Client: The target is an M67 family metallopeptidase from a Rhodospirillaceae bacterium: MIQLDKFQFEQIEQAARAAYPAECCGLLVGKRTAETVTLSRIVPSVNLLADQGNDRFEIDPQIRINLERELRGSDDSIVGHYHSHPDHPAQPSETDLEQAFEPDLIWLIVSVRDDEATDVKAHMIDPATGTFVEISCQVK

The starting binder is a nanobody of 114 residues: QVQLQESGGGLVQAGGSLRLSCAASGSSISNAYAGWYRQAPGKQREFVAISYRDYTFYAGSVKGRFTISRDNAKNTVYLQMNSLEPEDTAVYYCNVLGPGGDYWGQGTQVTVSA

Where do they meet?

Consultant: The site centers on a helical stretch of the target bearing Pro61, Gln62, Arg64, Ile65, Glu68 and Arg69. It also takes in Ile78 on a strand, and Glu58, Arg72, Phe101, Glu102 and Pro103 in loops. Numbering runs sequentially along each chain and follows no antibody scheme. Every structure and binding effect we discuss is computed, not measured.

Client: Let's call the best design so far the incumbent. In the binder's CDR3 loop, Leu97 rests against the target's Glu68 and Arg69, and Gly100 grazes target Arg72. Does Leu97→Tyr + Gly100→Tyr push affinity up or down?

Consultant: Down, by prediction. The candidate has no reliably modelled position on the target. Two added rings may crowd the loop, but neither substitution can be blamed alone.

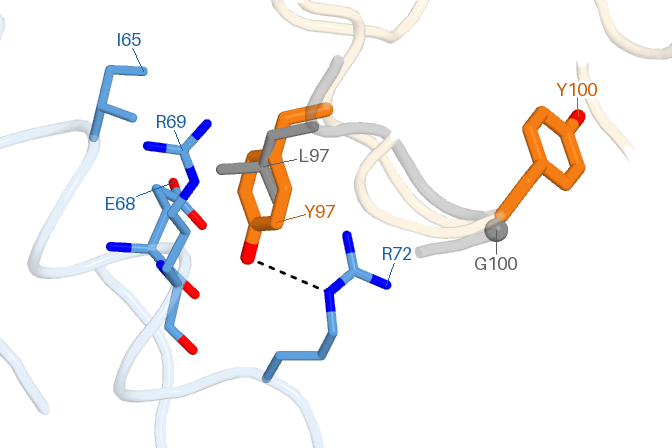
Leu97→Tyr + Gly100→Tyr, with old side chains in gray, new ones in orange, and target Ile65, Glu68, Arg69 and Arg72 in blue. Only one of the repeated predictions is pictured each time, with dashes for its possible hydrogen bonds; the text follows the consensus of the predictions, so the two can differ.

Client: Tyr33, in CDR1, hydrogen-bonds to the target's Arg64 and lies against its Ile65. How does Tyr33→Leu compare with the incumbent?

Consultant: Its predicted affinity falls short, and no dependable bound arrangement emerges. Leucine is hydrophobic but lacks the ring and hydroxyl, so lost reach and hydrogen bonding are plausible causes.

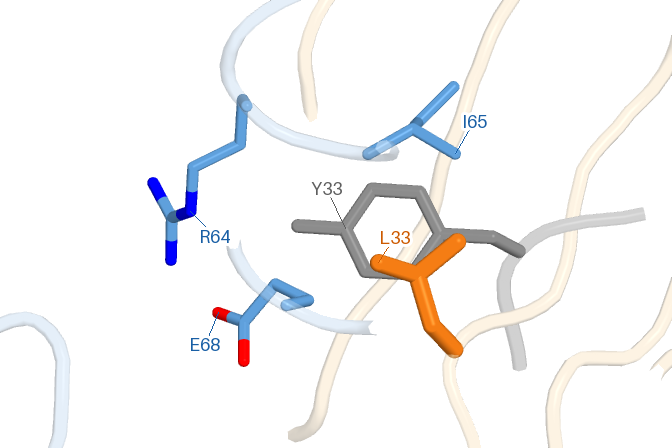
Tyr33→Leu beside target Arg64, Ile65 and Glu68.

Client: Take that same tyrosine along with CDR3's Gly98, which just brushes target Arg72. Would Tyr33→Asn + Gly98→Ser be preferred?

Consultant: No, the incumbent is expected to bind better. The candidate's contacts are too uncertain to describe. Asparagine may be too short to reach target Arg64, and serine may restrict the loop, but their effects can't be separated.

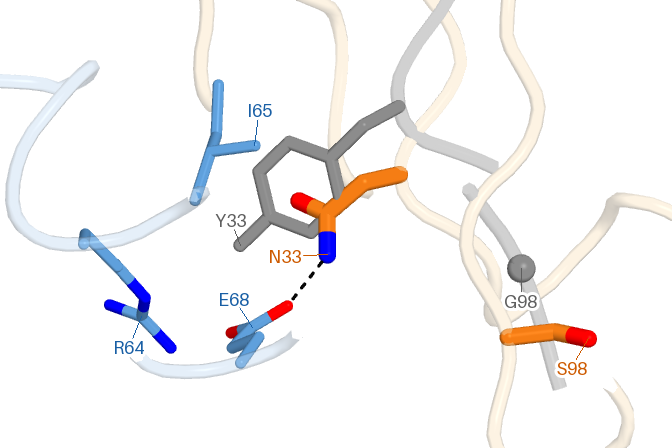
Tyr33→Asn + Gly98→Ser, with target Arg64, Ile65 and Glu68.

Client: Phe57, in CDR2, sits against target Pro61. What's the binding verdict on Phe57→Leu?

Consultant: Unfavorable: weaker predicted binding, with no trustworthy placement. Perhaps branched leucine fits against that proline less well than a flat ring does.

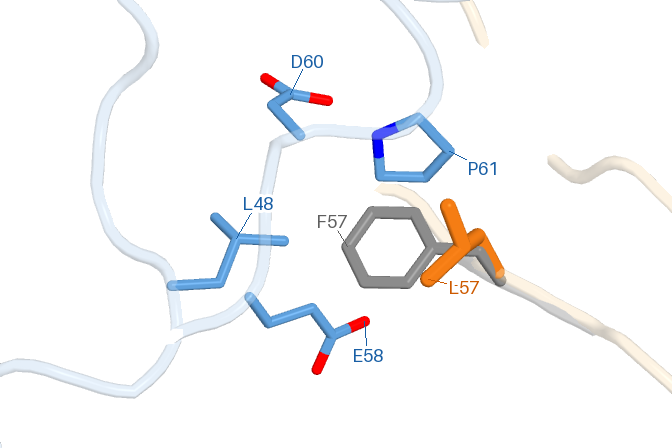
Phe57→Leu laid onto the earlier design's pose, with target Leu48, Glu58, Asp60 and Pro61.

Client: Return to binder Tyr33, with its hold on target Arg64 and Ile65. Which binds more strongly, Tyr33→Val or the incumbent?

Consultant: The incumbent, as modelled. How the candidate would sit is unresolved. Valine is short and its side chain cannot hydrogen-bond, so it probably replaces little of what tyrosine supplies.

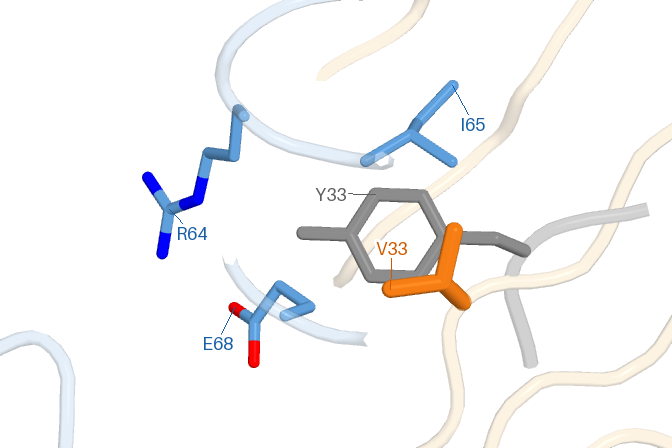
Tyr33→Val near target Arg64, Ile65 and Glu68.

Client: Binder Leu97 leans on target Glu68 and Arg69. Does Leu97→Ala move affinity up or down?

Consultant: The prediction is down, so the starting design remains the incumbent. No convincing complex emerges. Charged residues have hydrocarbon stems that leucine can cover, and alanine likely leaves them bare.

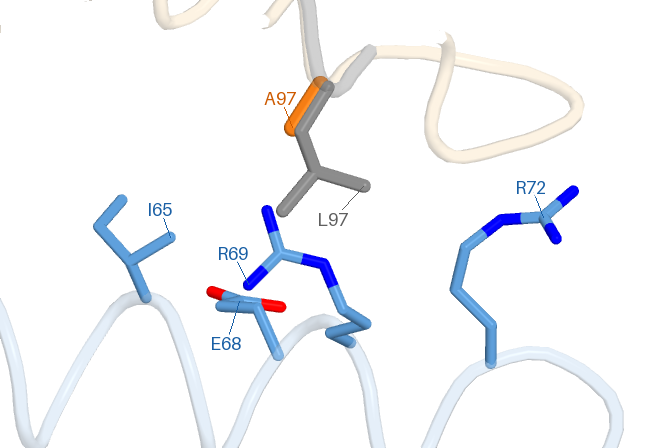
Leu97→Ala overlaid on the earlier design's pose, with target Ile65, Glu68, Arg69 and Arg72.

Client: Back to binder Phe57, against target Pro61. I would like to know how Phe57→Pro compares with the incumbent.

Consultant: It far outperforms it in predicted affinity and becomes the incumbent. Pro57 keeps the contact with target Pro61, while its neighbors rearrange: binder Asp54 now meets target Phe101, and binder Tyr55 leaves that ring for target Arg64. A compact residue may let CDR2 settle more snugly against the helix.

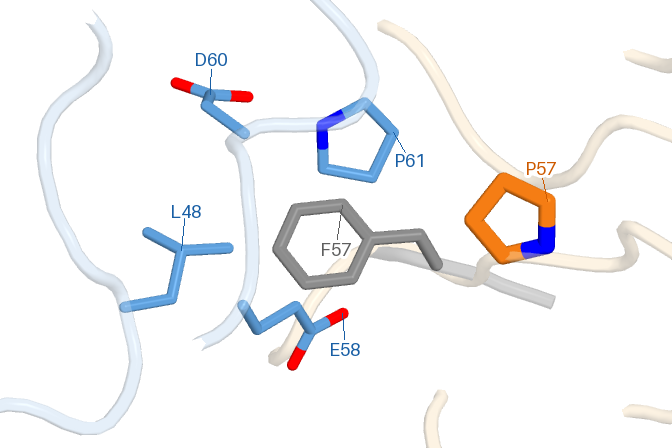
Phe57→Pro with target Leu48, Glu58, Asp60 and Pro61.

Client: With that proline touching target Pro61, would Pro57→Ala be preferred?

Consultant: No; neither is predicted to bind better, and proline stays. Alanine touches target Pro61 too, which suggests that compactness matters more than proline's rigid backbone. Leucine's poor showing means it isn't simply a steady gain as the side chain shrinks.

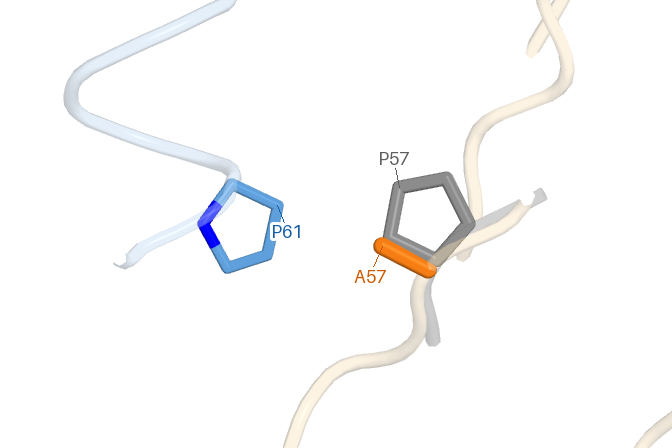
Pro57→Ala beside target Pro61.

Client: Tyr52, in CDR2, lightly touches target Arg64 and Glu102. What's the verdict on Tyr52→Lys?

Consultant: Indifferent: no real change in computed binding, so tyrosine stays. Lysine finds no lasting partner, while target Ile65 gains contact with binder Tyr33 and loses it with the binder's framework residue Phe47. The ring at position 52 seems dispensable.

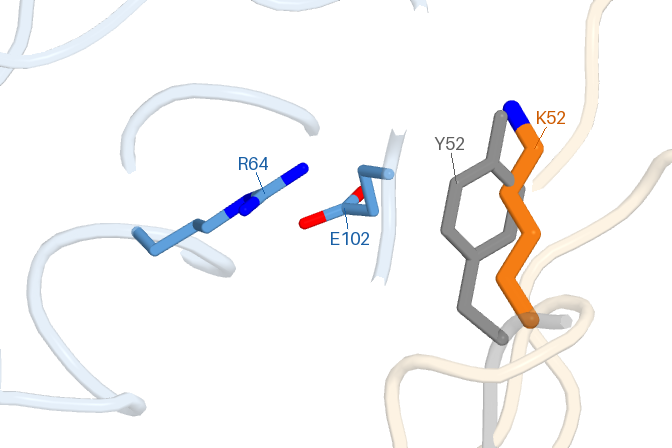
Tyr52→Lys with target Arg64 and Glu102.

Client: Binder Tyr33 now hydrogen-bonds to target Arg64 and rests on target Glu68. Rank Tyr33→Lys against the incumbent.

Consultant: The incumbent is predicted to bind far more strongly. The candidate can't be placed with confidence. Lysine removes the ring and would bring a positive charge near the target's arginine, where repulsion is likely.

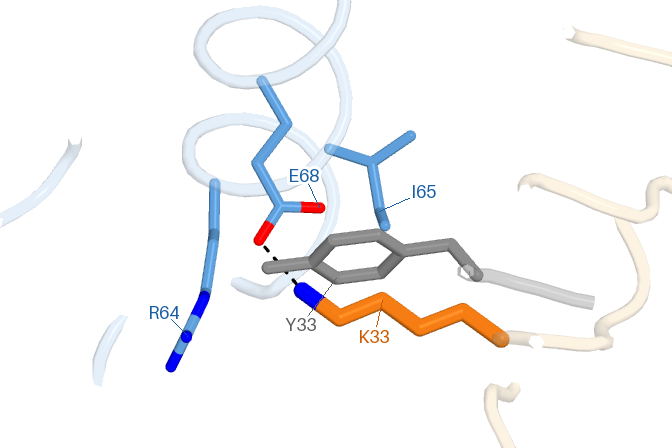
Tyr33→Lys near target Arg64, Ile65 and Glu68.

Client: The binder's Asp102, in CDR3, presses against target Arg69 and forms a salt bridge with it. Which way does Asp102→Tyr push affinity?

Consultant: Sharply down, in the prediction, and the bound geometry becomes uncertain. Neutral, bulky tyrosine cannot replace a charge pair that probably anchors CDR3.

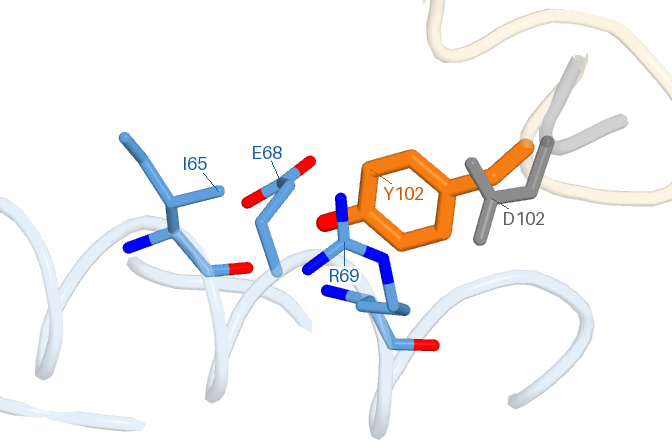
Asp102→Tyr laid onto the earlier design's pose, with target Ile65, Glu68 and Arg69.

Client: Ile50, in CDR2, contacts target Ile65. How does Ile50→Met measure up?

Consultant: It beats the incumbent in modelled affinity and is carried forward. Met50 still contacts target Ile65, and binder Tyr33 now joins it there. The flexible, unbranched methionine may mold around this hydrophobic spot while leaving room for the tyrosine.

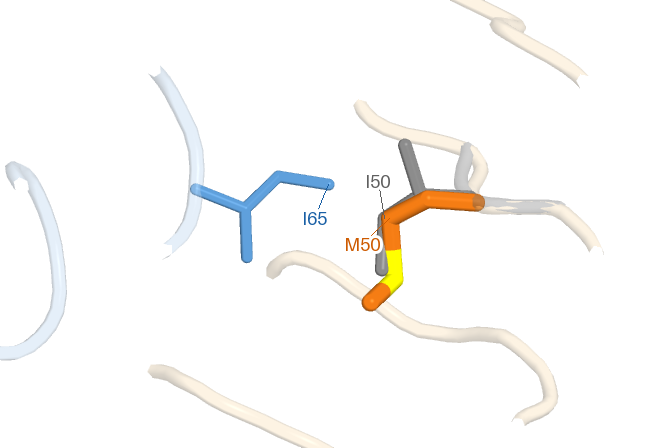
Ile50→Met beside target Ile65.

Client: Binder Tyr33 now hydrogen-bonds to target Arg64 and Glu68 and lies against Ile65 and Glu68; binder Asp102 still pairs with target Arg69. Would Tyr33→Ile + Asp102→Glu be preferred?

Consultant: No, the incumbent has better predicted binding. The new glutamate keeps the salt bridge, but isoleucine retains only the packing against target Glu68, and binder Asn95 loses its hydrogen bond to target Arg69. Losing tyrosine is a plausible cause, though the longer acid isn't tested alone.

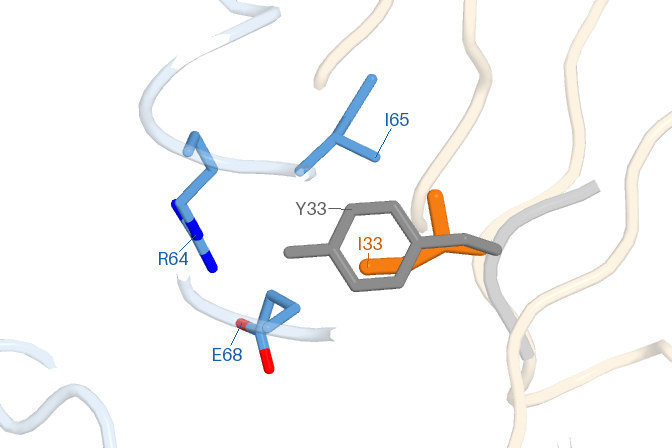
Tyr33→Ile with target Arg64, Ile65 and Glu68.

Client: Thr56, in CDR2, has no consistent target contact, while Asn95, in CDR3, hydrogen-bonds to target Arg69. What's the verdict on Thr56→Ile + Asn95→Met?

Consultant: Favorable: stronger predicted binding, and both substitutions join the incumbent. Ile56 has no steady partner either, and Met95 only skims target Ile65 and Arg69. However, target Arg72 gains a hydrogen bond from the backbone of binder Gly101 and a salt bridge with binder Asp102. A shift in CDR3 may outweigh the lost hydrogen bond, but neither substitution can take sole credit.

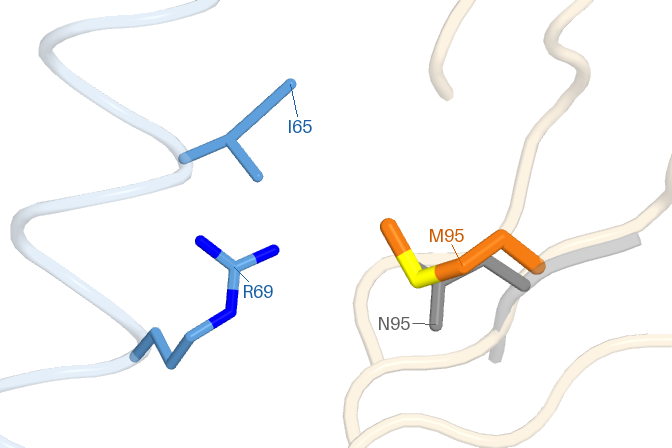
Asn95→Met near target Ile65 and Arg69.

Client: Binder Tyr52 now only grazes target Arg64. How does Tyr52→Asp rank against the incumbent?

Consultant: The incumbent is far stronger, as computed. Aspartate makes no stable target contact, and binder Tyr33 gains a hydrogen bond to target Glu68, so the contacts don't explain the drop. Since lysine is tolerated in an earlier incumbent, I suspect the negative charge, perhaps repelled by the target's Glu102.

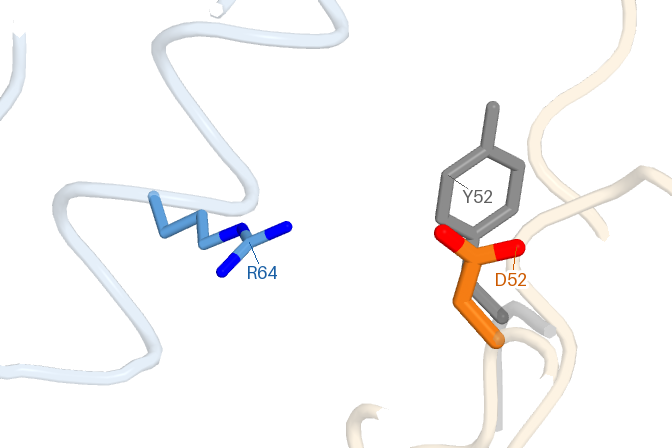
Tyr52→Asp beside target Arg64.

Client: Binder Asp102 now forms salt bridges with both target Arg69 and Arg72. Does Asp102→Trp raise or lower affinity?

Consultant: It lowers predicted affinity greatly, leaving no credible docked arrangement. As with tyrosine here, a large neutral ring presumably deprives the target's positive patch of its countercharge and may crowd it too.

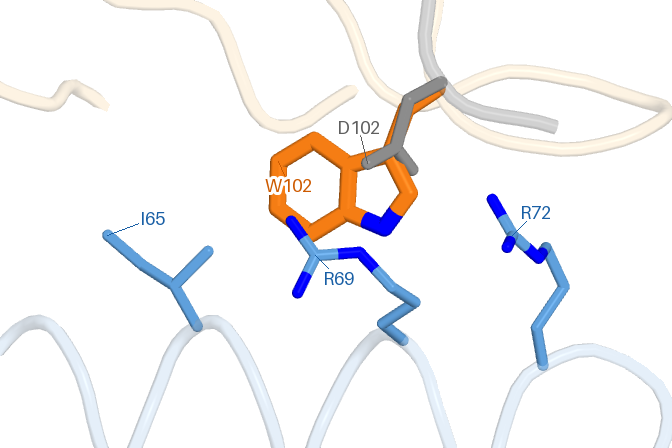
Asp102→Trp overlaid on the earlier design's pose, with target Ile65, Arg69 and Arg72.

Client: Pro99, in CDR3, makes glancing contact with target Arg72. How does Pro99→Asp compare?

Consultant: It closely matches the incumbent's expected affinity, so proline stays. Aspartate also only brushes the arginine, with no salt bridge. An opposite charge nearby apparently needs suitable geometry to help.

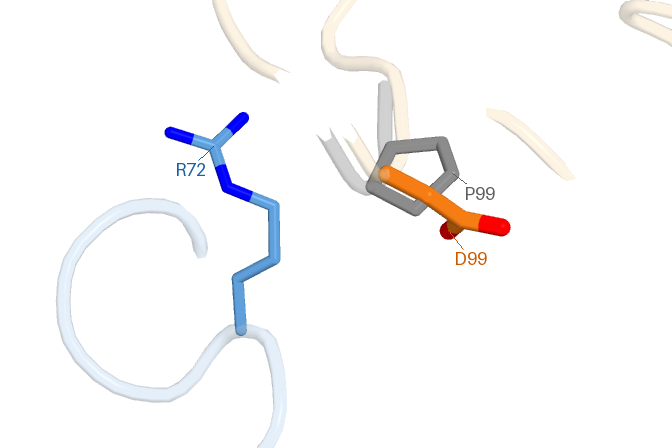
Pro99→Asp near target Arg72.

Client: CDR2's Tyr55 lies against target Arg64 and Glu102, and CDR3's Gly101 hydrogen-bonds through its backbone to target Arg72. Would Tyr55→Val + Gly101→Ser be preferred?

Consultant: No, the incumbent is predicted to bind far better. Serine keeps the backbone bond, but valine scarcely reaches target Phe101 and Glu102. Binder Tyr33 picks up packing against target Arg64, and binder Tyr52 against target Glu102, evidently without compensating. The missing ring may be the cause, although serine could also strain the loop.

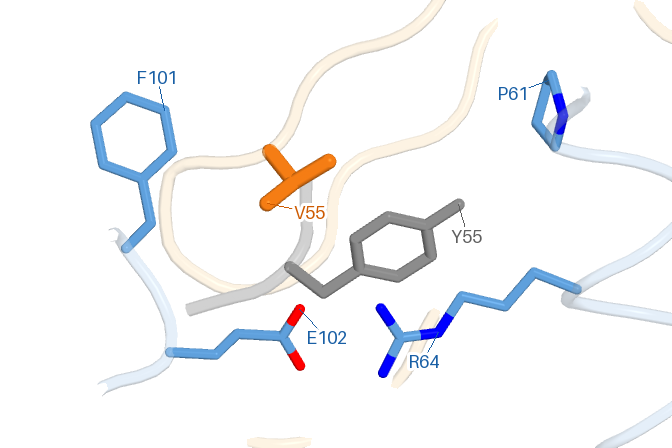
Tyr55→Val with target Pro61, Arg64, Phe101 and Glu102.

Client: Which design comes out best overall?

Consultant: The one with Ile50→Met + Thr56→Ile + Phe57→Pro + Asn95→Met, predicted to bind far better than the start, through a confidently modelled interface: QVQLQESGGGLVQAGGSLRLSCAASGSSISNAYAGWYRQAPGKQREFVAMSYRDYIPYAGSVKGRFTISRDNAKNTVYLQMNSLEPEDTAVYYCMVLGPGGDYWGQGTQVTVSA

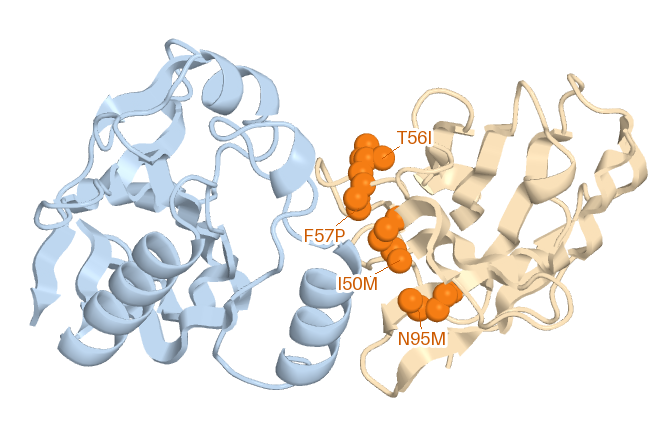
The whole final complex, with the target pale blue, the binder pale orange and side chains that differ from the start as orange spheres.

Client: So what does this target want from a binder?

Consultant: The predictions favor close hydrophobic packing on its helix, bordered by well-placed polar partners. Target Pro61 suits a compact proline or alanine at binder position 57, and target Ile65 suits methionine at 50, with binder Phe47 touching both. Binder position 33 favors tyrosine, which hydrogen-bonds to target Arg64 while covering Ile65 and Glu68. Position 97 favors leucine across target Glu68 and Arg69, and position 102 favors aspartate, pairing with target Arg69 and Arg72.

Around that core, the modelled complex sets binder Tyr55 against target Arg64 and Glu102, binder Asp54 against target Phe101, and framework Lys63 in a salt bridge with target Glu58. The backbones of binder Gly98 and Gly101 hydrogen-bond to target Arg72. Binder Ile56 and Met95 are supported only as a pair.

On the binder, the predictions argue against replacing Tyr33, trimming Leu97 to alanine, or putting leucine or phenylalanine at 57, aspartate at 52, or an aromatic ring at 102. Shrinking Tyr55 and replacing the CDR3 glycines also look risky, though that evidence comes only from paired substitutions.